# Mutational analysis of a minibinder designed against histone H1-like protein Hc1

The target was histone H1-like protein Hc1 from Cytophagales.

Target sequence: MQICVLKNNEMKKFEELKTLVSSLEEDMDKFYNKQNGAAGTRLRKAMQDMKNLAQEIRTEVQETKNKEA

Starting binder sequence: MSIEELIKEFEELLETLRELGNPVAAAALAILLAFMEKYRPKAEKNPELRKDMIENLKEFLIVPKDMKEIAEIIEERKKAKEKSS

Predicted complex (target, then binder):
Amino acid sequence: MQICVLKNNEMKKFEELKTLVSSLEEDMDKFYNKQNGAAGTRLRKAMQDMKNLAQEIRTEVQETKNKEA
Amino acid sequence: MSIEELIKEFEELLETLRELGNPVAAAALAILLAFMEKYRPKAEKNPELRKDMIENLKEFLIVPKDMKEIAEIIEERKKAKEKSS
Repeated sequence: MQICVLKNNEMKKFEELKTLVSSLEEDMDKFYNKQNGAAGTRLRKAMQDMKNLAQEIRTEVQETKNKEA
Repeated sequence: MSIEELIKEFEELLETLRELGNPVAAAALAILLAFMEKYRPKAEKNPELRKDMIENLKEFLIVPKDMKEIAEIIEERKKAKEKSS
């Protein structure tokens, strides 16, 4: 609903987050159904990437708020 | 924390994100939660997979917490713009 309030860079990062999450299905299947260790490692890296991306978005949104205050 | 407890906390954060009007973040997290739920039965049966899913859920919970803060800031920006215009 509030997507139109986001800056273009913030929206781009939200779309990247969504894309990253959508990309996990293949590795989740490989790890949990086939017990593929490499897929498990990629899943953990992807979780860290999602965490880092969320923190980047938070920082950018916070900096915008501080600038306007 | 158990997988069940972590999933419940995740669901609560998801519902909060939906109420705050951040549908992109909520959709992304709902997709991941659905993946976790899909594979939960296999993880519960295998101690190594169970440990891995718990670690992933713990690390992943940081994401919806950050998204909740983002949604609160966006809501504040909306109110400030309406007041300032």

All structures and effects on binding described here were computed rather than measured, and reflect how a structure prediction model judged each interface.

## 1. P23K/A25G

The variant P23K/A25G, at the beginning of binder helix 2, was predicted to be neutral. Binder Pro23 had no consistent partner, whereas Lys23 formed a hydrogen bond with target Gln2. Binder Ala25 had rested against target Phe14, and Gly25, lacking the methyl group, only grazed the ring. A polar gain may have offset a nonpolar loss, although neither mutation was tested alone. The starting design remained the running best.

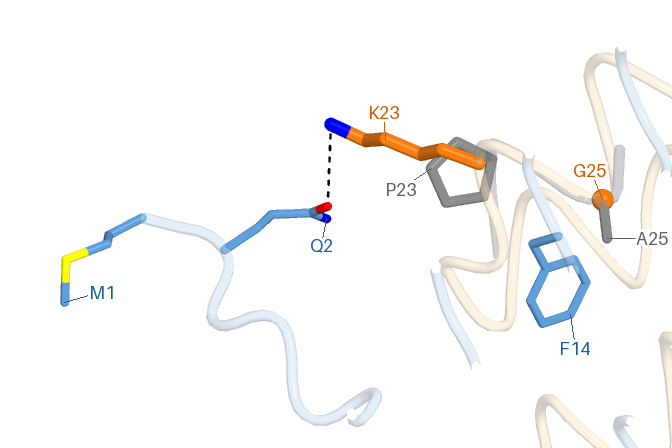
P23K/A25G near target Met1, Gln2 and Phe14, with old side chains in gray, new ones in orange and target residues in blue. Only one of the repeated predictions is pictured each time, with dashes for its possible hydrogen bonds; only those that persist from model to model count as bonds in the text.

## 2. M36F/R77M

M36F in helix 2, together with R77M in helix 3, was expected to help binding. Binder Phe36 kept the contact that methionine had made with target Met28 and also reached Met47. Binder Arg77 had formed a salt bridge with target Glu10 and touched Thr64; Met77 gave up the bridge and lay against target Val5, Thr64 and Lys65. Broader nonpolar packing at either site could account for the gain. Both mutations were carried forward.

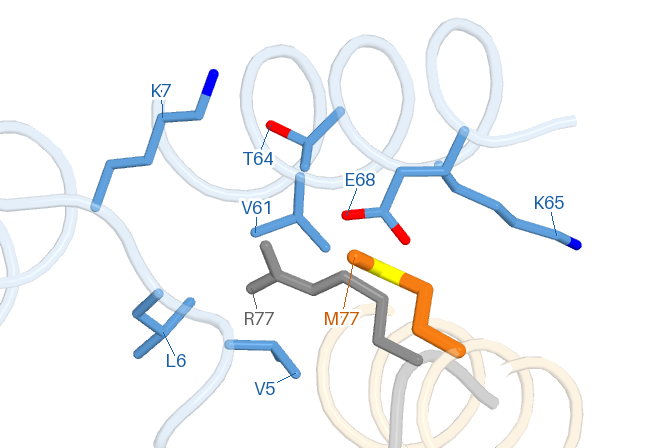
R77M among target Val5, Leu6, Lys7, Val61, Thr64, Lys65 and Glu68.

## 3. E59Q

The helix 3 mutation E59Q was predicted to be harmless, though it offered no advantage and was not kept. Binder Glu59 had made a hydrogen bond to target Gln48 and a salt bridge to Lys51, while the uncharged Gln59 merely brushed Lys51. These polar interactions apparently contributed little, perhaps because water competes well for such groups.

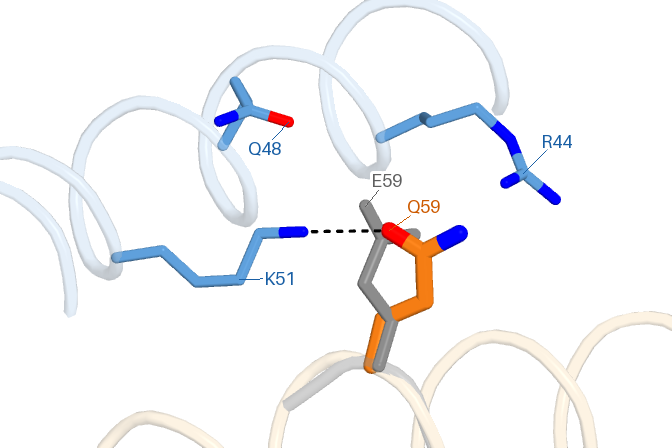
E59Q beside target Arg44, Gln48 and Lys51.

## 4. N22G

In the loop preceding helix 2, N22G was expected to make no appreciable difference. Binder Asn22 had touched target Ile3, and Gly22 was left with only a glancing contact to target Met1. The asparagine side chain therefore seemed dispensable in this background. The running best was unchanged.

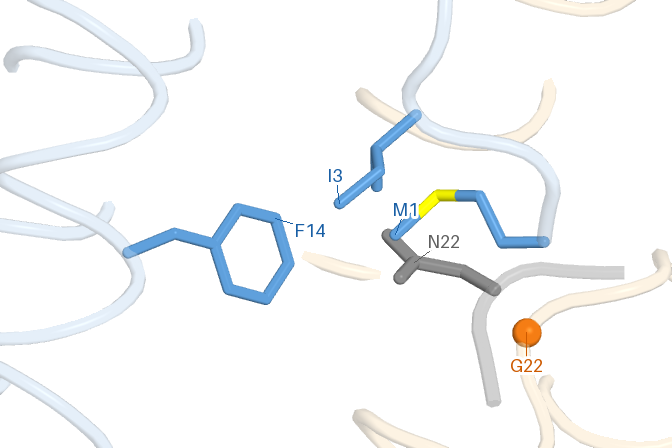
N22G with target Met1, Ile3 and Phe14.

## 5. K38L

K38L, in helix 2, was predicted to be deleterious. Binder Lys38 had formed a salt bridge with target Glu25, whereas Leu38 found no stable partner, and the nearby binder Phe35 lost contact with target Leu24. Leucine is shorter than lysine and cannot complement a carboxylate, so the result suggested that this position benefited from a positive charge. Lys38 was retained.

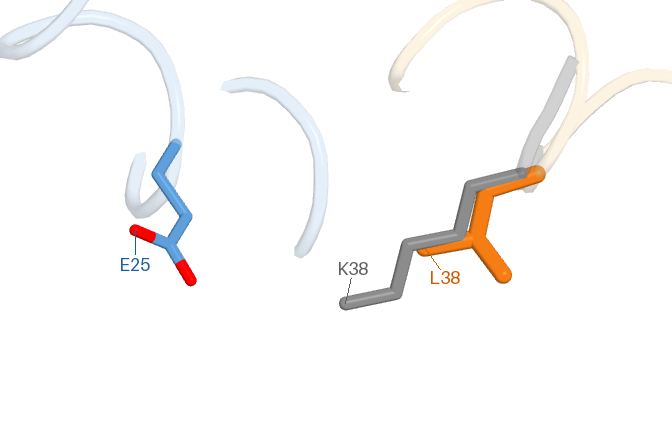
K38L opposite target Glu25.

## 6. K42I/M77L

Combining K42I in helix 2 with M77L in helix 3 was predicted to be neutral. Binder Lys42 had lain against target Asn33, and Ile42 contacted Tyr32 instead. Of the three target partners of binder Met77 (Val5, Thr64 and Lys65), the shorter, branched Leu77 kept only Lys65. Either both sites were tolerant or the new contact with the aromatic ring compensated for the losses. Neither mutation was adopted.

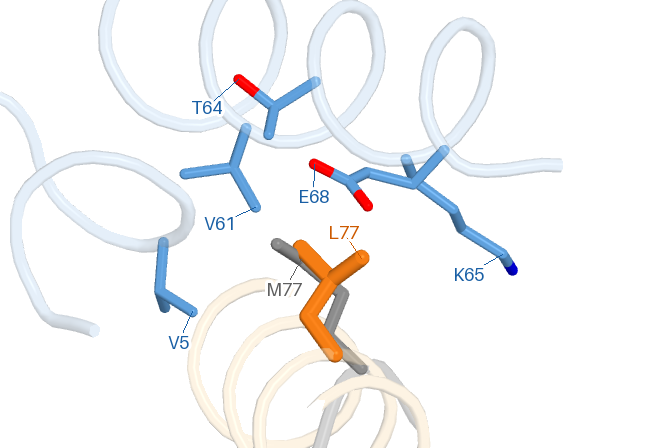
M77L with target Val5, Val61, Thr64, Lys65 and Glu68.

## 7. L32Q/F36G

The helix 2 variant L32Q/F36G was expected to hurt binding severely. In the running best, binder Leu32 contacted target Met50, and binder Phe36 contacted target Met28 and Met47. The variant could not be placed reliably on the target, so its contacts were unknown. Removing an aromatic ring and adding a polar amide probably left this methionine-rich surface poorly covered, and glycine may also have destabilized the helix. The variant was discarded.

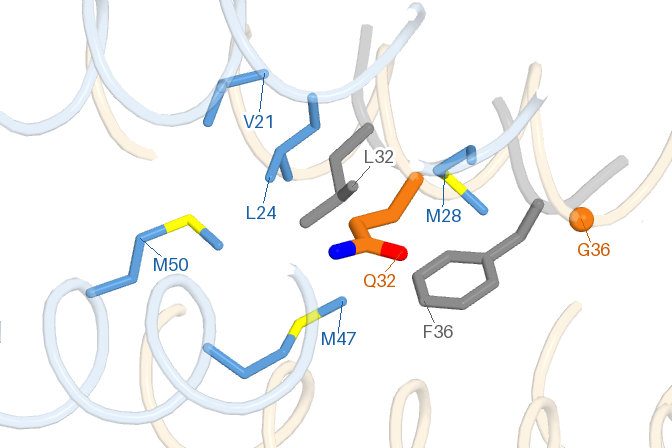
L32Q/F36G superimposed on the earlier design's pose, with target Val21, Leu24, Met28, Met47 and Met50.

## 8. A28M/L49M

A neutral effect was predicted for A28M in helix 2 paired with L49M in helix 3. Binder Ala28 had touched only target Lys18, while methionine there also reached Phe14, Leu17 and Val21. Binder Met49 preserved the leucine's contacts with target Phe31 and Tyr32 and added Gln35. However, binder Met67, Ile74 and Met77 each lost a contact, so the new side chains may have redistributed the packing without improving it. The running best stood.

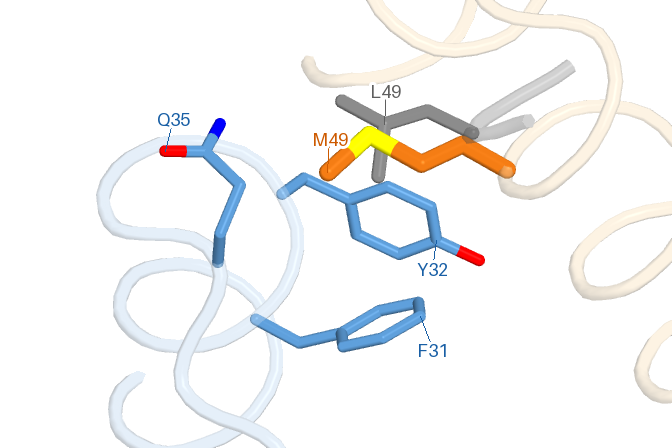
L49M beside target Phe31, Tyr32 and Gln35.

## 9. G21N/E69S

G21N in the loop before helix 2, combined with E69S in helix 3, was predicted to be harmful. Neither glycine nor asparagine at binder position 21 engaged the target steadily. Binder Glu69 had formed a salt bridge with target Arg58, which the short, neutral Ser69 scarcely reached. The binder also shifted, and its Ile62, Val63 and Met67 lost their respective contacts with target Lys51, Met50 and Phe14. The missing charge pair, an altered loop conformation or both could have been responsible. Neither mutation was kept.

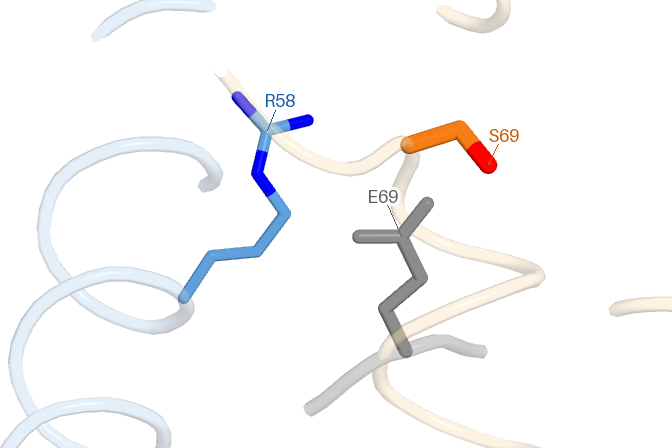
E69S and target Arg58, with the old binder superimposed on the new pose.

## 10. A43P/I74T

The variant A43P/I74T was predicted to be strongly deleterious, and no dependable bound arrangement emerged. Binder Ala43 had made only marginal contact with target Tyr32, but proline lacks a backbone amide hydrogen and could have distorted helix 2. In helix 3, binder Ile74 had nestled against target Ile3, Val5 and Leu6, a nonpolar group presumably less suited to the smaller, polar threonine. The two effects could not be separated, and the variant was dropped.

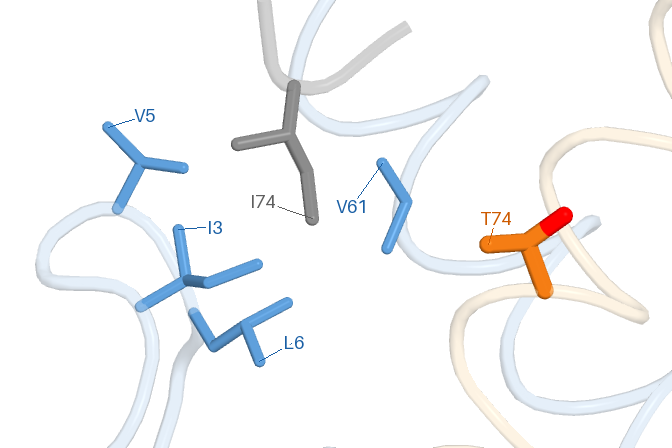
I74T superimposed on the earlier design's pose, with target Ile3, Val5, Leu6 and Val61.

## 11. I31K/I70T

I31K in helix 2 and I70T in helix 3 were jointly predicted to be beneficial. Binder Lys31 maintained the isoleucine's contact with target Val21 and added a hydrogen bond to Ser22, consistent with lysine's nonpolar stem and polar tip. Binder Ile70 had contacted target Ile57 and Arg58, whereas Thr70 sat against Val61. The added hydrogen bond was a plausible contributor, but neither mutation was isolated. This variant became the running best.

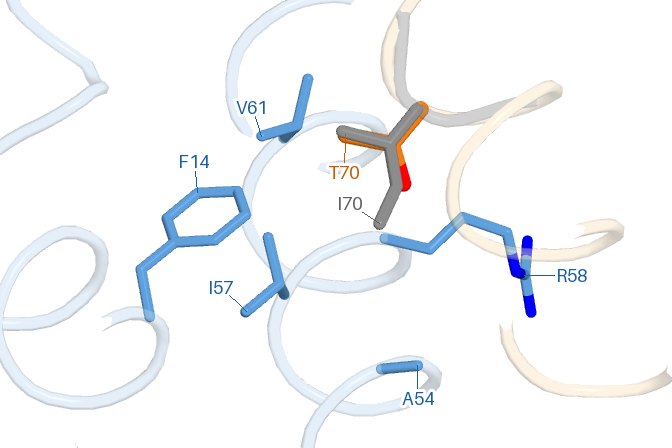
I70T among target Phe14, Ala54, Ile57, Arg58 and Val61.

## 12. D66I

The single helix 3 mutation D66I was expected to help. Binder Asp66 had touched target Ala54 and formed a salt bridge with Arg58. Ile66 replaced that charge pair with packing across target Ala54, Gln55 and Arg58, and elsewhere the bridge from binder Lys38 to target Glu25 registered again. Covering the alanine and the aliphatic portions of its neighbors was apparently worth more than the aspartate's charge. D66I was carried forward.

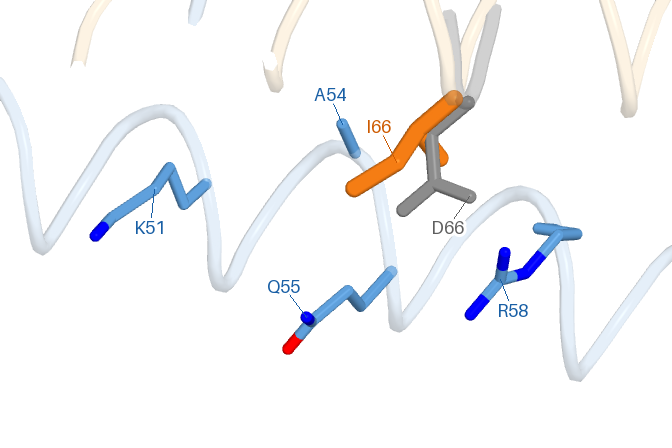
D66I against target Lys51, Ala54, Gln55 and Arg58.

## 13. K42Q/M53Q

Introducing K42Q in helix 2 and M53Q in helix 3 was expected to hurt. Binder Lys42, which by this stage lay against target Tyr32, gave way to a glutamine hydrogen-bonded to target Asn33. Binder Gln53 still touched Tyr32, as Met53 had. The contacts alone did not clearly explain the decline, although the tyrosine ring may have been less well served by more polar surroundings. The running best was retained.

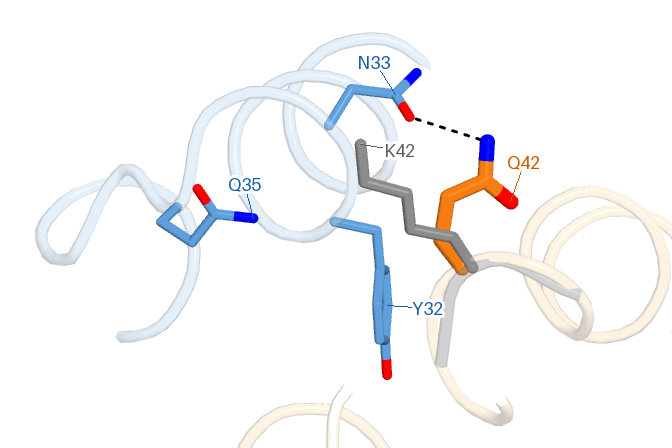
K42Q near target Tyr32, Asn33 and Gln35.

## 14. F35H/I66V

F35H/I66V was predicted to be harmless but brought no gain. In helix 2, binder Phe35 had spanned target Val21, Leu24, Glu25 and Met28, and the smaller, more polar His35 kept only Glu25 and Met28. In helix 3, binder Val66 preserved all the partners of Ile66, suggesting that a smaller branched hydrophobic residue sufficed there. Neither mutation was carried forward.

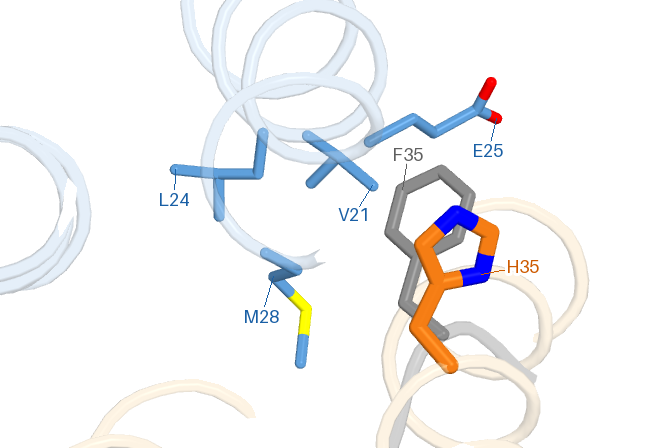
F35H with target Val21, Leu24, Glu25 and Met28.

## 15. D52F

A harmful effect was predicted for D52F in helix 3. Binder Asp52 had touched target Phe31, and Phe52 additionally reached Tyr32, Gly40 and Arg44. Meanwhile, hydrogen bonds were lost between binder Tyr39 and target Asp29 and between binder Asn56 and target Tyr32. The bulky ring may have disturbed its neighbors, and it also removed a negative charge near target Arg44. Asp52 was kept.

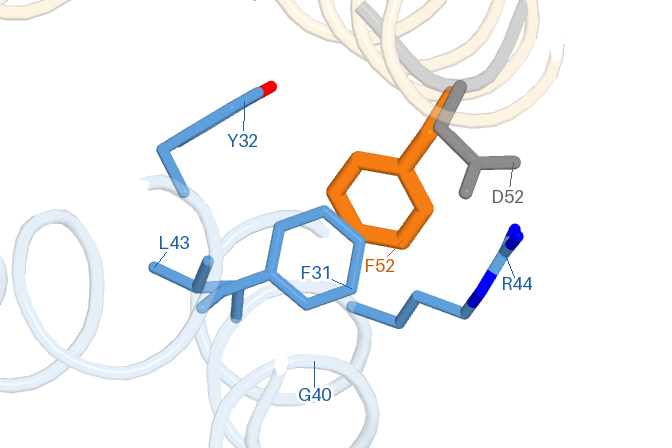
D52F among target Phe31, Tyr32, Gly40, Leu43 and Arg44.

## 16. L32A/N56L

L32A in helix 2 with N56L in helix 3 was predicted to be highly beneficial. Binder Leu32 was by then only skimming target Val21, Leu24 and Met50, and Ala32 still brushed the first two. Binder Asn56 had hydrogen-bonded to target Tyr32 and touched Met47, whereas Leu56 settled against Leu43, Arg44 and Met47. A better hydrophobic match at position 56 was a likely explanation, though reduced bulk at position 32 may also have eased the fit. Both mutations entered the running best.

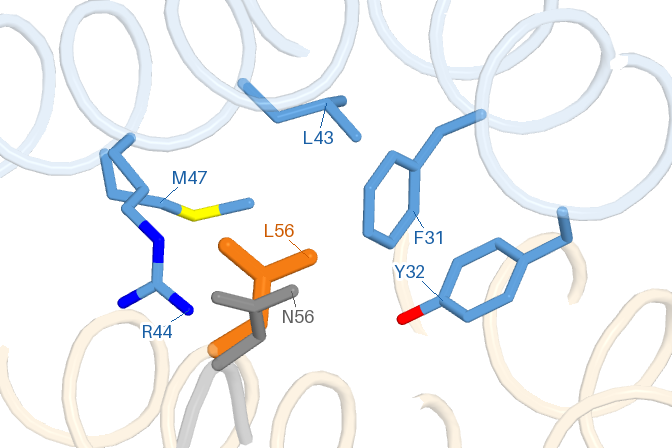
N56L with target Phe31, Tyr32, Leu43, Arg44 and Met47.

## 17. Y39F/M53L

Y39F in helix 2 plus M53L in helix 3 was expected neither to help nor to hurt. Binder Phe39 lost the tyrosine's hydrogen bond to target Asp29 but still covered Met28, Asp29 and Tyr32, and also touched Glu25. Binder Leu53 stayed against target Tyr32, as methionine had, and gained a backbone hydrogen bond with it. The hydroxyl at position 39 thus appeared dispensable, at least alongside Leu53. The variant was not adopted.

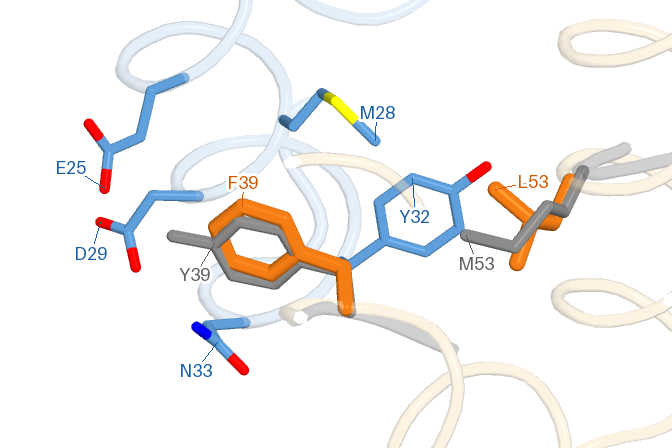
Y39F/M53L with target Glu25, Met28, Asp29, Tyr32 and Asn33.

## 18. Y39I/A43G

The helix 2 pair Y39I/A43G was predicted to be very harmful. Binder Ile39 retained only target Tyr32, giving up the tyrosine's contacts with Met28 and Asp29, including the hydrogen bond. Binder Ala43 had rested on target Tyr32, while Gly43 had no steady partner. Further along the helix, binder Lys31 lost its hydrogen bond to target Ser22. Loss of the broad ring, greater flexibility from glycine or both may have unseated helix 2. The variant was rejected.

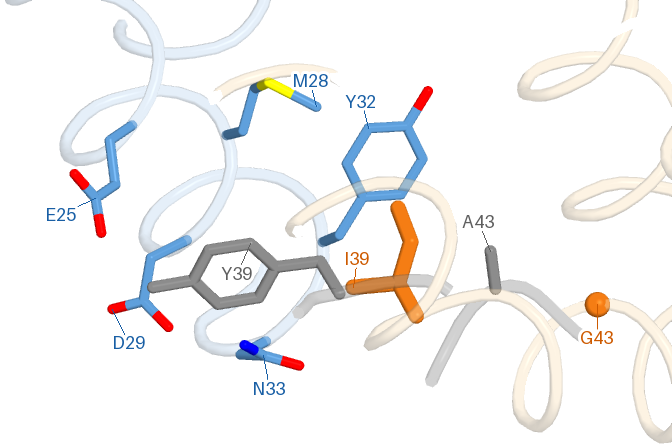
Y39I/A43G with target Glu25, Met28, Asp29, Tyr32 and Asn33.

## Final design and predicted preferences of the target

The best design overall was variant 16, which carried I31K/L32A/M36F/N56L/D66I/I70T/R77M. It was predicted to bind far better than the starting design, and its interface was modelled with confidence.

Final binder sequence: MSIEELIKEFEELLETLRELGNPVAAAALAKALAFFEKYRPKAEKNPELRKDMIELLKEFLIVPKIMKETAEIIEEMKKAKEKSS

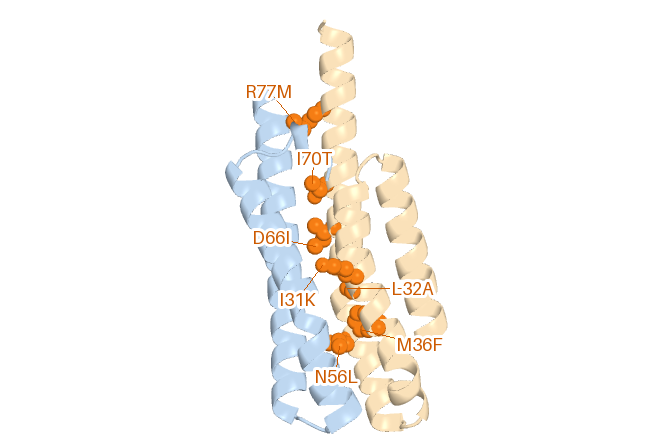
The final complex, with the target in pale blue, the binder in pale orange and side chains that differ from the start as orange spheres.

The predictions favored a largely hydrophobic face formed by binder helices 2 and 3. At its center, binder Phe36 covered target Met28, binder Leu56 met target Leu43 and Met47, and the untested binder Phe60 and Val63 lay against target Met50. Alanine sufficed at position 32 alongside Leu56. Around target Tyr32, the favored designs had an aromatic ring at binder position 39, alanine at 43 and nonpolar residues at 49 and 53. Further along helix 3, they had a branched hydrophobic residue at 66, isoleucine at 74 and methionine at 77, where leucine appeared tolerable.

Polar residues bordered this face in the favored designs: binder Lys38 opposite target Glu25, binder Asp52 opposite target Arg44, and binder Glu69 opposite target Arg58. Binder Lys31, reaching target Ser22, and binder Thr70 were favored as a pair.

The predictions argued against leucine at 38 and phenylalanine at 52, and additional contacts alone did not ensure improvement. They also disfavored glutamines at 42 and 53 together, and serine at 69 combined with asparagine at 21. The largest predicted losses all combined a glycine or proline at position 36 or 43 with a smaller or more polar replacement for a large interface side chain, making such combinations the clearest ones to avoid.